Antibody Fv design against a Streptomyces acyl carrier protein

Target, acyl carrier protein from Streptomyces: MSEITVTTGSQTLDKEELRLLVADILDLDPAEVTDEAHFVDDLDVDSLMALEIAVRLEREYEVKLAEPELASVTSLQSTHALLQDKLQEKA

Starting Fv, with each chain numbered sequentially: VH: EVQLVESGGGLIQPGGSLRLSCAASGFIVSYKTMSWVRQAPGKGLEWVSVIYITGAIHYADSVKGRFTISRDNSKNTLYLQMSSLRAEDTAVYYCARERNFYFDYWGQGTMVTVSS VL: DIQMTQSPFTLSASVGDRVTITCRASQSISNFLNWYQQKPGKAPKLLIYAATTLHSGVPSRFSGSESGTDFTLTISSLQPEDFATYYCQQSDDYPYTFGQGTKVEIK

In silico complex, binder last:
């Protein structure tokens, strides 16, 4: 059984770690992934990249993202909020 | 320019310990998913361990409990601490960077020989 | 663990030949299948990721295909620099696993 201990060692999901993850997925500098930047509108994310974000999030955080929840994967801020909720549900 | 340089390999007796290092340049090691992959002489490739950007860690069953992956951001270096070494651990050990589910950069490897 | 069964283990070919290497996954892995080339004494080099996508700088004579759990690497016209060992690797689930390799030798 593998454990994702980084988030369980913290009372909240670390937004800066998520910024690094999203920047890696999108091949961007972390500074470009601002809290409010819209992935599609501001960062030129297309449908393939959006799927890659979802798959990476599911693997890194060991969560399942249903299709309606994917609508919230639109910025760092909204993604952080979604994952915080998902991780609290697991706990 | 991305570079990965492994070091710390050598000849060691069974039951011994050895720490491998992978010095990274051209990127920050903690900002990427990093793995160790090994290859026994004349054999195929075997994934050993991964450390995610988040710090989460996985091990192959064959090394779990004996090997520890870690990183030191001040030195931009990935480590593999190996203990209770066995003859079947004899291999070239590569560090590898992962880009979205594939290994895009590999070091040249460091040889570990476990023999009496 | 997902087992990757690669065939053949050894293949003898001449320059100019069309070479086909196959890899079968023990379960569905979607398109999470990569191909690497390795020459003696060197680290592996990525050729193809996501089953069919050529990595930057890889010659167009290399191609990948998938059908269910069967994956194929094809070299359309073998060149002298293509004599090497080729590995498939799945990245659908940990542990990541490799095929046993196919050594392509000069006939």
């Amino acid at each position: 059984m593998s454990e994702i201990t980084v988030t369980t060692g913290s009372q909240t999901l670390d937004k800066e770690e998520l910024r690094l993850l999203v920047a890696d997925i999108l091949d961007l500098d972390p500074a470009e992934v601002t809290d409010e930047a819209h992935f599609v509108d501001d960062l030129d994310v297309d449908s393939l990249m959006a799927l890659e974000i979802a798959v990476r999030l599911e693997r890194e955080y060991e969560v399942k993202l249903a299709e309606p929840e994917l609508a919230s994967v639109t910025s760092l801020q909204s993604t952080h909020a979604l994952l915080q909720d998902k991780l609290q549900e697991k706990a | 320019e991305v570079q990965l340089v492994e070091s710390g390999g050598g000849l060691i007796q069974p039951g011994g310990s050895l720490r491998l290092s992978c010095a990274a340049s051209g990127f920050i090691v903690s900002y990427k998913t990093m793995s160790w992959v090994r290859q026994a002489p004349g054999k195929g490739l075997e994934w050993v361990s991964v450390i995610y950007i988040t710090g989460a860690i996985h091990y192959a069953d064959s090394v779990k409990g004996r090997f520890t992956i870690s990183r030191d951001n001040s030195k931009n270096t990935l480590y593999l601490q190996m203990s209770s070494l066995r003859a079947e651990d004899t291999a070239v050990y590569y560090c590898a960077r992962e880009r979205n589910f594939y290994f895009d950069y590999w070091g040249q490897g460091t040889m570990v020989t476990v023999s009496s | 663990d997902i087992q990757m069964t690669q065939s053949p283990f050894t293949l003898s070919a001449s320059v100019g030949d069309r070479v086909t290497i196959t890899c079968r996954a023990s379960q569905s892995i979607s398109n999470f299948l990569n191909w690497y080339q390795q020459k003696p004494g060197k680290a592996p080099k990525l050729l193809i990721y996501a089953a069919t996508t050529l990595h930057s700088g890889v010659p167009s004579r290399f191609s990948g295909s998938e059908s269910g759990t069967d994956f194929t690497l094809t070299i359309s016209s073998l060149q002298p620099e293509d004599f090497a060992t080729y590995y498939c690797q799945q990245s659908d689930d940990y542990p990541y696993t490799f095929g046993q390799g196919t050594k392509v030798e000069i006939k």

Every structure and outcome here is a computed prediction, and none was measured in the lab.

Round 1 introduced H:R99Y/N100D in CDR-H3, and predicted binding was reduced. H:Arg99 and H:Asn100 had both hydrogen-bonded to the backbone of target Ile25, and H:Asn100 also to target Arg56. The tyrosine only grazed the target, while the aspartate sat near the like charge of target Glu52. Either mutation could have been responsible, and neither was kept.

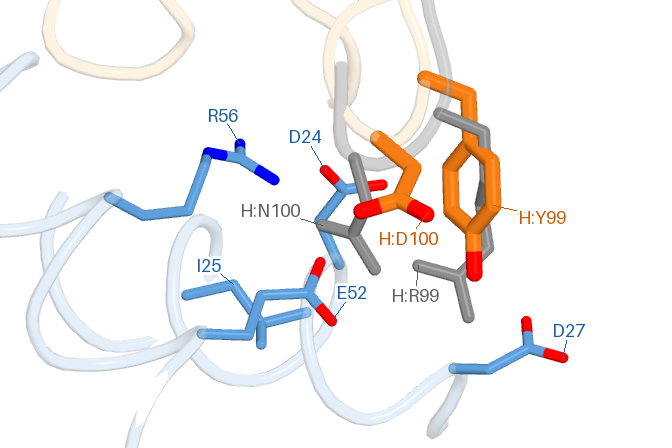
H:R99Y/N100D near target Asp24, Ile25, Asp27, Glu52 and Arg56, with old side chains in gray, new ones in orange and target residues in blue. The close-ups each come from a single predicted structure, whose polar contacts are dashed; some don't hold up in repeat predictions, and the text doesn't count them.

Round 2 made H:Y52V in CDR-H2, which was predicted to stabilize the complex. Valine packed against target Glu60 as tyrosine had, and H:His58 stopped packing on target Ser2. The contacts did not explain the gain, though a compact side chain may have fitted more easily. This became the parent sequence.

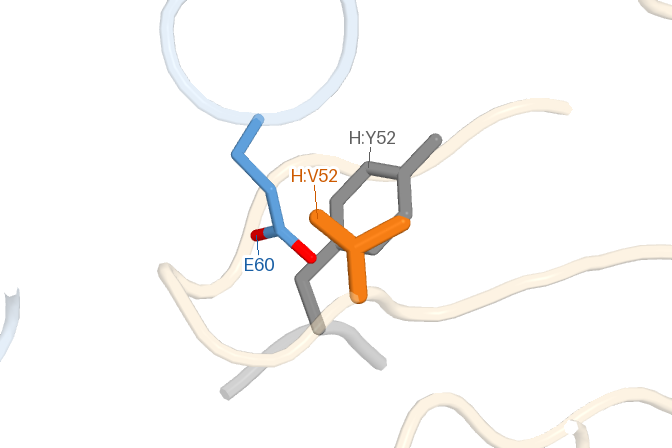
H:Y52V beside target Glu60.

In round 3, H:V52N/R99V greatly reduced predicted binding. The pair removed the valine that rested on target Glu60 and the arginine that hydrogen-bonded to the backbone of target Asp24 and Ile25. The variant could not be placed on the target reliably, so its contacts were unknown, and it was dropped.

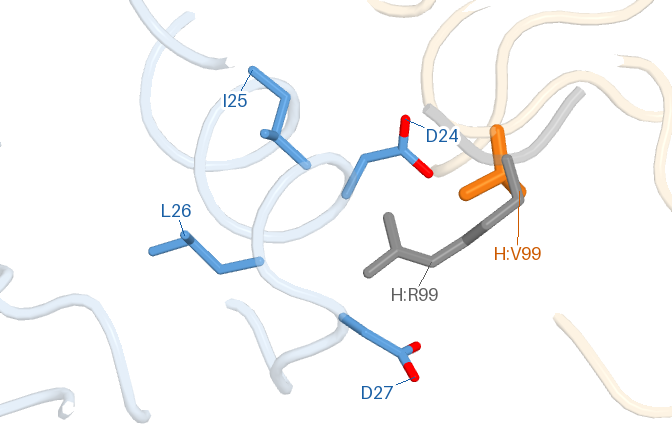
H:R99V with target Asp24, Ile25, Leu26 and Asp27.

With H:I53L in round 4, predicted binding was greatly improved. This CDR-H2 position kept its packing on target Leu21 and its backbone hydrogen bond to target Glu60, while packing on target Asp24 was lost. No new contact accounted for the gain; moving the branch point one carbon outward may have suited the surface better. The leucine was carried forward.

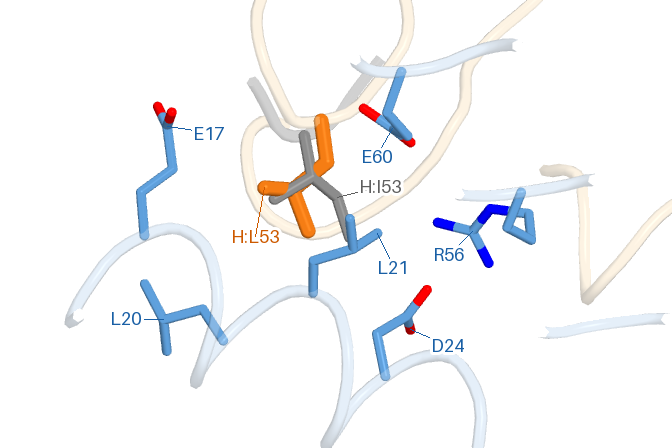
H:I53L among target Leu21, Asp24, Glu60 and their neighbors.

Round 5 tested H:T33D in CDR-H1, and it was predicted to destabilize the complex. Threonine had made little contact, whereas aspartate formed a salt bridge with target Arg56. However, the binder shifted, and target Glu60 lost the packing of H:Val52 and the backbone hydrogen bonds of H:Leu53 and H:Thr54. Those losses probably outweighed the new charge pair, and the parent sequence stood.

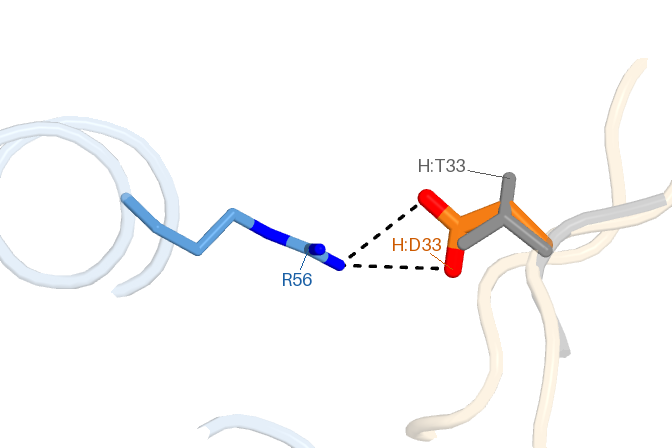
H:T33D and target Arg56, with the old binder overlaid on the new pose.

Round 6 combined H:H58Y/L:H55Q and improved predicted binding. In CDR-H2, histidine had just brushed target Glu62, while tyrosine packed on target Arg59 and hydrogen-bonded to its backbone. L:Asn31, L:Phe32 and L:Tyr96 gained packing on target Leu48, Glu52 and Arg59, respectively, although some heavy-chain contacts were lost, including the bond from H:Arg99 to target Ile25. Neither residue at L:55, in CDR-L2, touched the target consistently. That made the tyrosine the likelier contributor, but the two were not separated, and both entered the parent sequence.

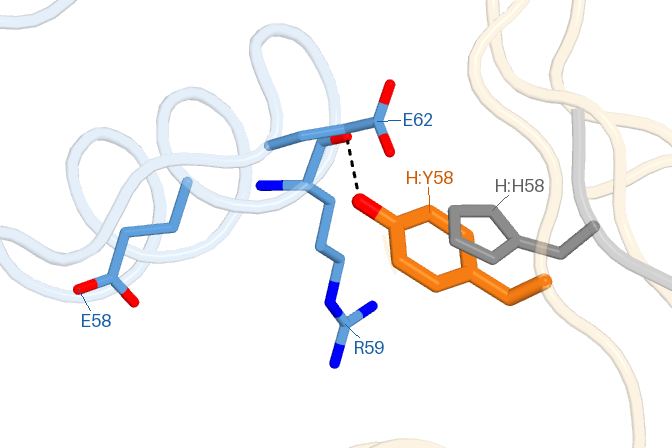
H:H58Y near target Glu58, Arg59 and Glu62.

H:N100E, in round 7, reduced predicted binding. Asparagine's hydrogen bonds to target Ile25 and Arg56 gave way to a carboxylate close to target Asp24, and H:Arg99 lost its bond to that residue's backbone. An amide can both donate and accept hydrogen bonds without adding charge, which plausibly suited this acidic patch better. Asparagine was retained.

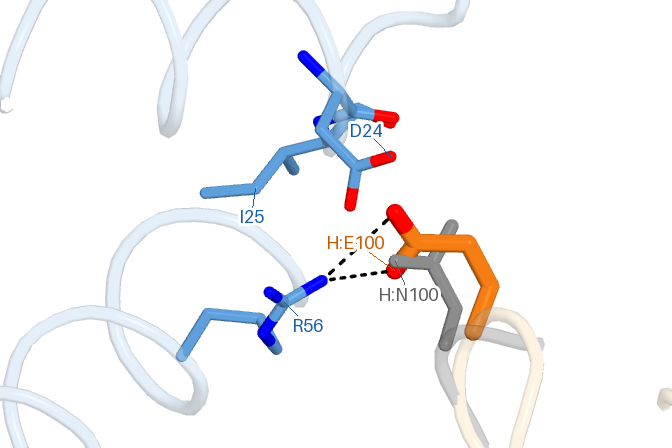
H:N100E with target Asp24, Ile25 and Arg56.

Round 8 restored the starting residue with H:V52Y, which was predicted to destabilize the complex strongly. The ring packed on target Arg59 as well as Glu60, but L:Tyr96 lost its packing on that arginine. The extra bulk may have crowded the groups around it. Valine stayed.

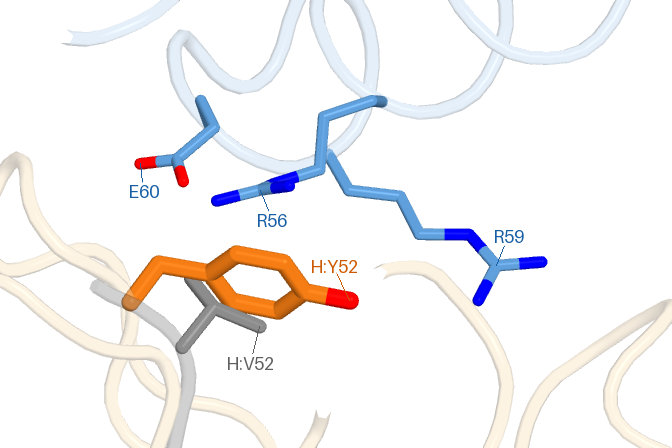
H:V52Y beside target Arg56, Arg59 and Glu60.

In round 9, H:Y58G/N100M sharply reduced predicted binding. Glycine gave up the tyrosine's hold on target Arg59, and methionine packed on target Ile25 and Arg56 where asparagine had made hydrogen bonds. The binder moved, and H:Val52, H:Leu53 and H:Thr54 again lost contacts with target Glu60. The cost could not be divided between the mutations, and both were discarded.

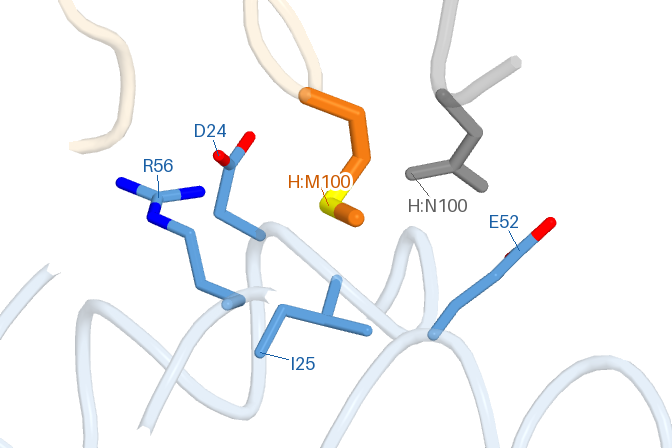
H:N100M among target Asp24, Ile25, Glu52 and Arg56.

Round 10 made H:Y58F and left predicted binding essentially unchanged. Without the hydroxyl, the ring packed on target Glu62 instead of engaging Arg59. L:Asn31 and L:Phe32 lost packing on target Leu48 and Glu52, while H:Thr54 regained target Glu17 and H:Arg99 its bond to target Ile25. The tyrosine's hydrogen bond thus seemed dispensable, but the parent sequence was left as it was.

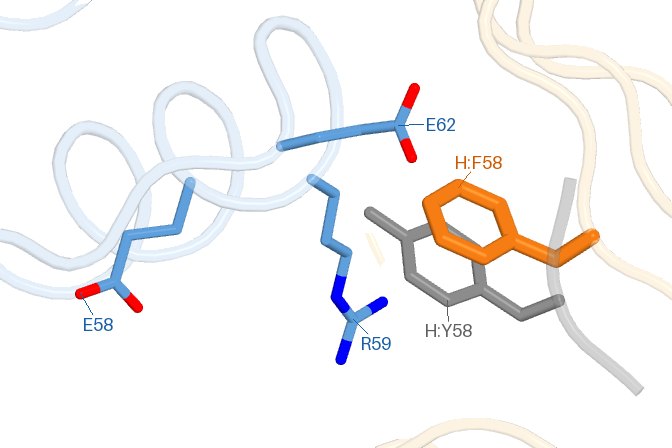
H:Y58F near target Glu58, Arg59 and Glu62.

For H:V52R in round 11, predicted binding was much reduced. Arginine replaced valine's packing with a salt bridge to target Glu60, but the binding pose changed, and H:Leu53 and H:Thr54 lost their backbone hydrogen bonds to that glutamate. The long side chain apparently could not be accommodated without displacing the loop. It was not adopted.

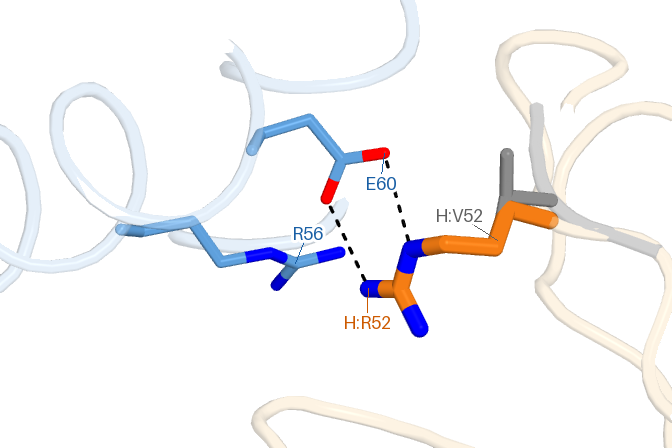
H:V52R with target Arg56 and Glu60, the old binder superimposed on the new pose.

Round 12 paired H:V52Y/F101S and was predicted to destabilize the complex severely. H:Phe101 in CDR-H3 had lain across target Glu52, Val55, Arg56 and Arg59, whereas serine offered only a hydrogen bond to Arg59. The tyrosine spread over target Arg56, Arg59 and Glu60. Since H:V52Y alone had already carried a large penalty, the serine's share was uncertain. Neither was kept.

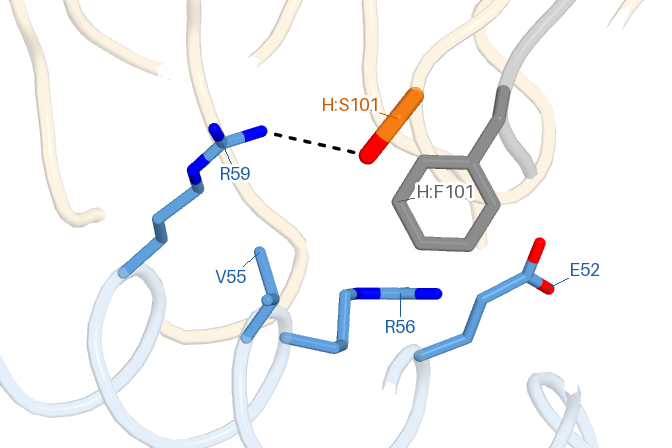
H:F101S facing target Glu52, Val55, Arg56 and Arg59.

In round 13, L:S91V in CDR-L3 greatly reduced predicted binding. The backbone hydrogen bond to target Arg59 survived, while L:Asn31 and L:Phe32 lost packing on target Leu48 and Glu52. The same losses had been tolerated in round 10, so they were an incomplete explanation. A branched, nonpolar side chain may have disturbed packing within the binder. Serine remained.

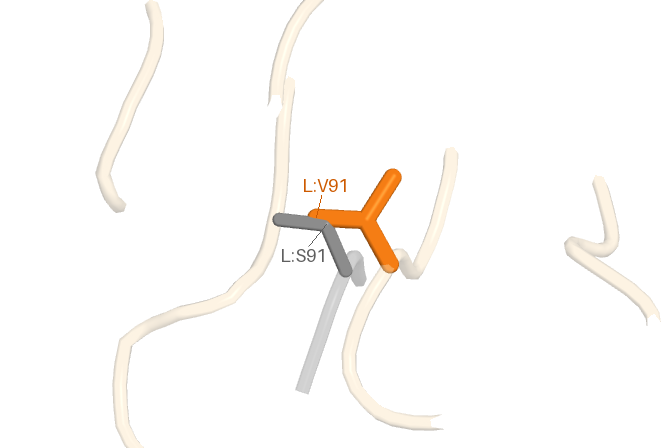
L:S91V, with no target residue near enough to be drawn.

Round 14 tried H:V52Q, and predicted binding was again much reduced. Glutamine scarcely reached target Glu60, on which valine had packed, and the backbone hydrogen bonds from H:Leu53 and H:Thr54 to that residue disappeared. A longer, polar side chain seemed unable to seat the loop as valine did, and it was set aside.

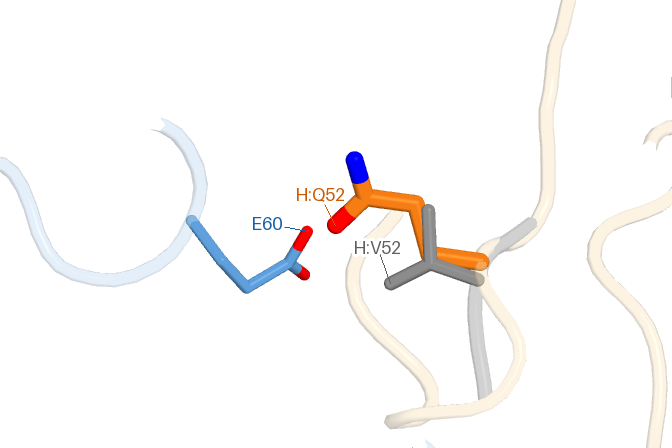
H:V52Q and target Glu60, with the old binder laid over the new pose.

L:D92N, in round 15, made no appreciable difference to predicted binding. Both residues at this CDR-L3 position hydrogen-bonded to target Arg59 through their backbone, which likely explained why the charge mattered little. The parent sequence kept its aspartate.

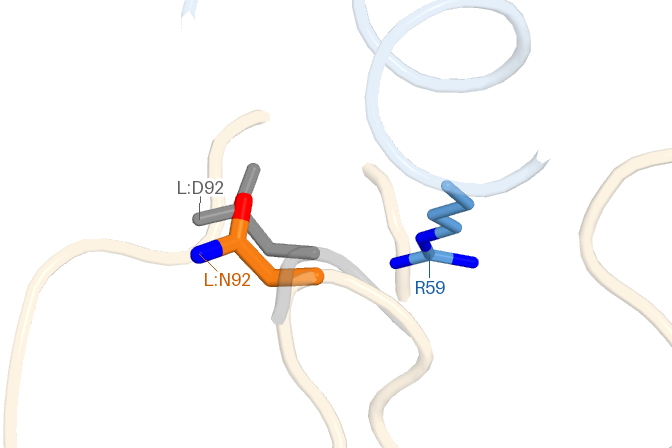
L:D92N beside target Arg59.

The best design was the parent sequence from round 6, carrying H:Y52V/I53L/H58Y/L:H55Q. Its predicted binding was greatly improved over the start, and its interface was modelled with confidence.

Final Fv: VH: EVQLVESGGGLIQPGGSLRLSCAASGFIVSYKTMSWVRQAPGKGLEWVSVIVLTGAIYYADSVKGRFTISRDNSKNTLYLQMSSLRAEDTAVYYCARERNFYFDYWGQGTMVTVSS VL: DIQMTQSPFTLSASVGDRVTITCRASQSISNFLNWYQQKPGKAPKLLIYAATTLQSGVPSRFSGSESGTDFTLTISSLQPEDFATYYCQQSDDYPYTFGQGTKVEIK

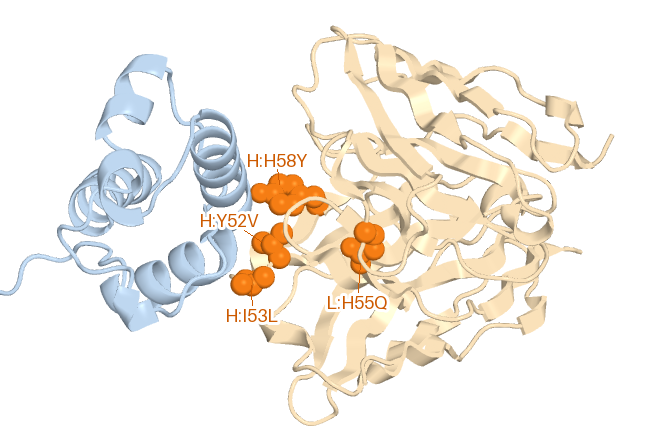
The final complex, with the target in pale blue, the binder in pale orange and side chains that differ from the start as orange spheres.

Overall, the predictions favored a binder that held target Arg59 and Glu60 together. At target Glu60, they preferred compact, nonpolar valine at H:52 and leucine at H:53, with H:Leu53 and H:Thr54 supplying hydrogen bonds. Around target Arg59, they favored an aromatic ring at H:58, either tyrosine or phenylalanine, and small serine at L:91, while L:92 accepted aspartate or asparagine. H:Phe101, L:Tyr94 and L:Tyr96 added aromatic packing there, though none was tested alone. At target Ile25 and Arg56, the neutral amide of H:Asn100 was preferred, next to H:Arg99 on the backbone of target Asp24.

The changes to avoid, by these predictions, were bulky or long polar side chains at H:52, negative charge at H:33 or H:100, and valine at L:91. Both new salt bridges came with reduced predicted binding and a displaced CDR-H2, so preserving that loop's hydrogen bonds to target Glu60 appeared to matter more than adding a charge pair.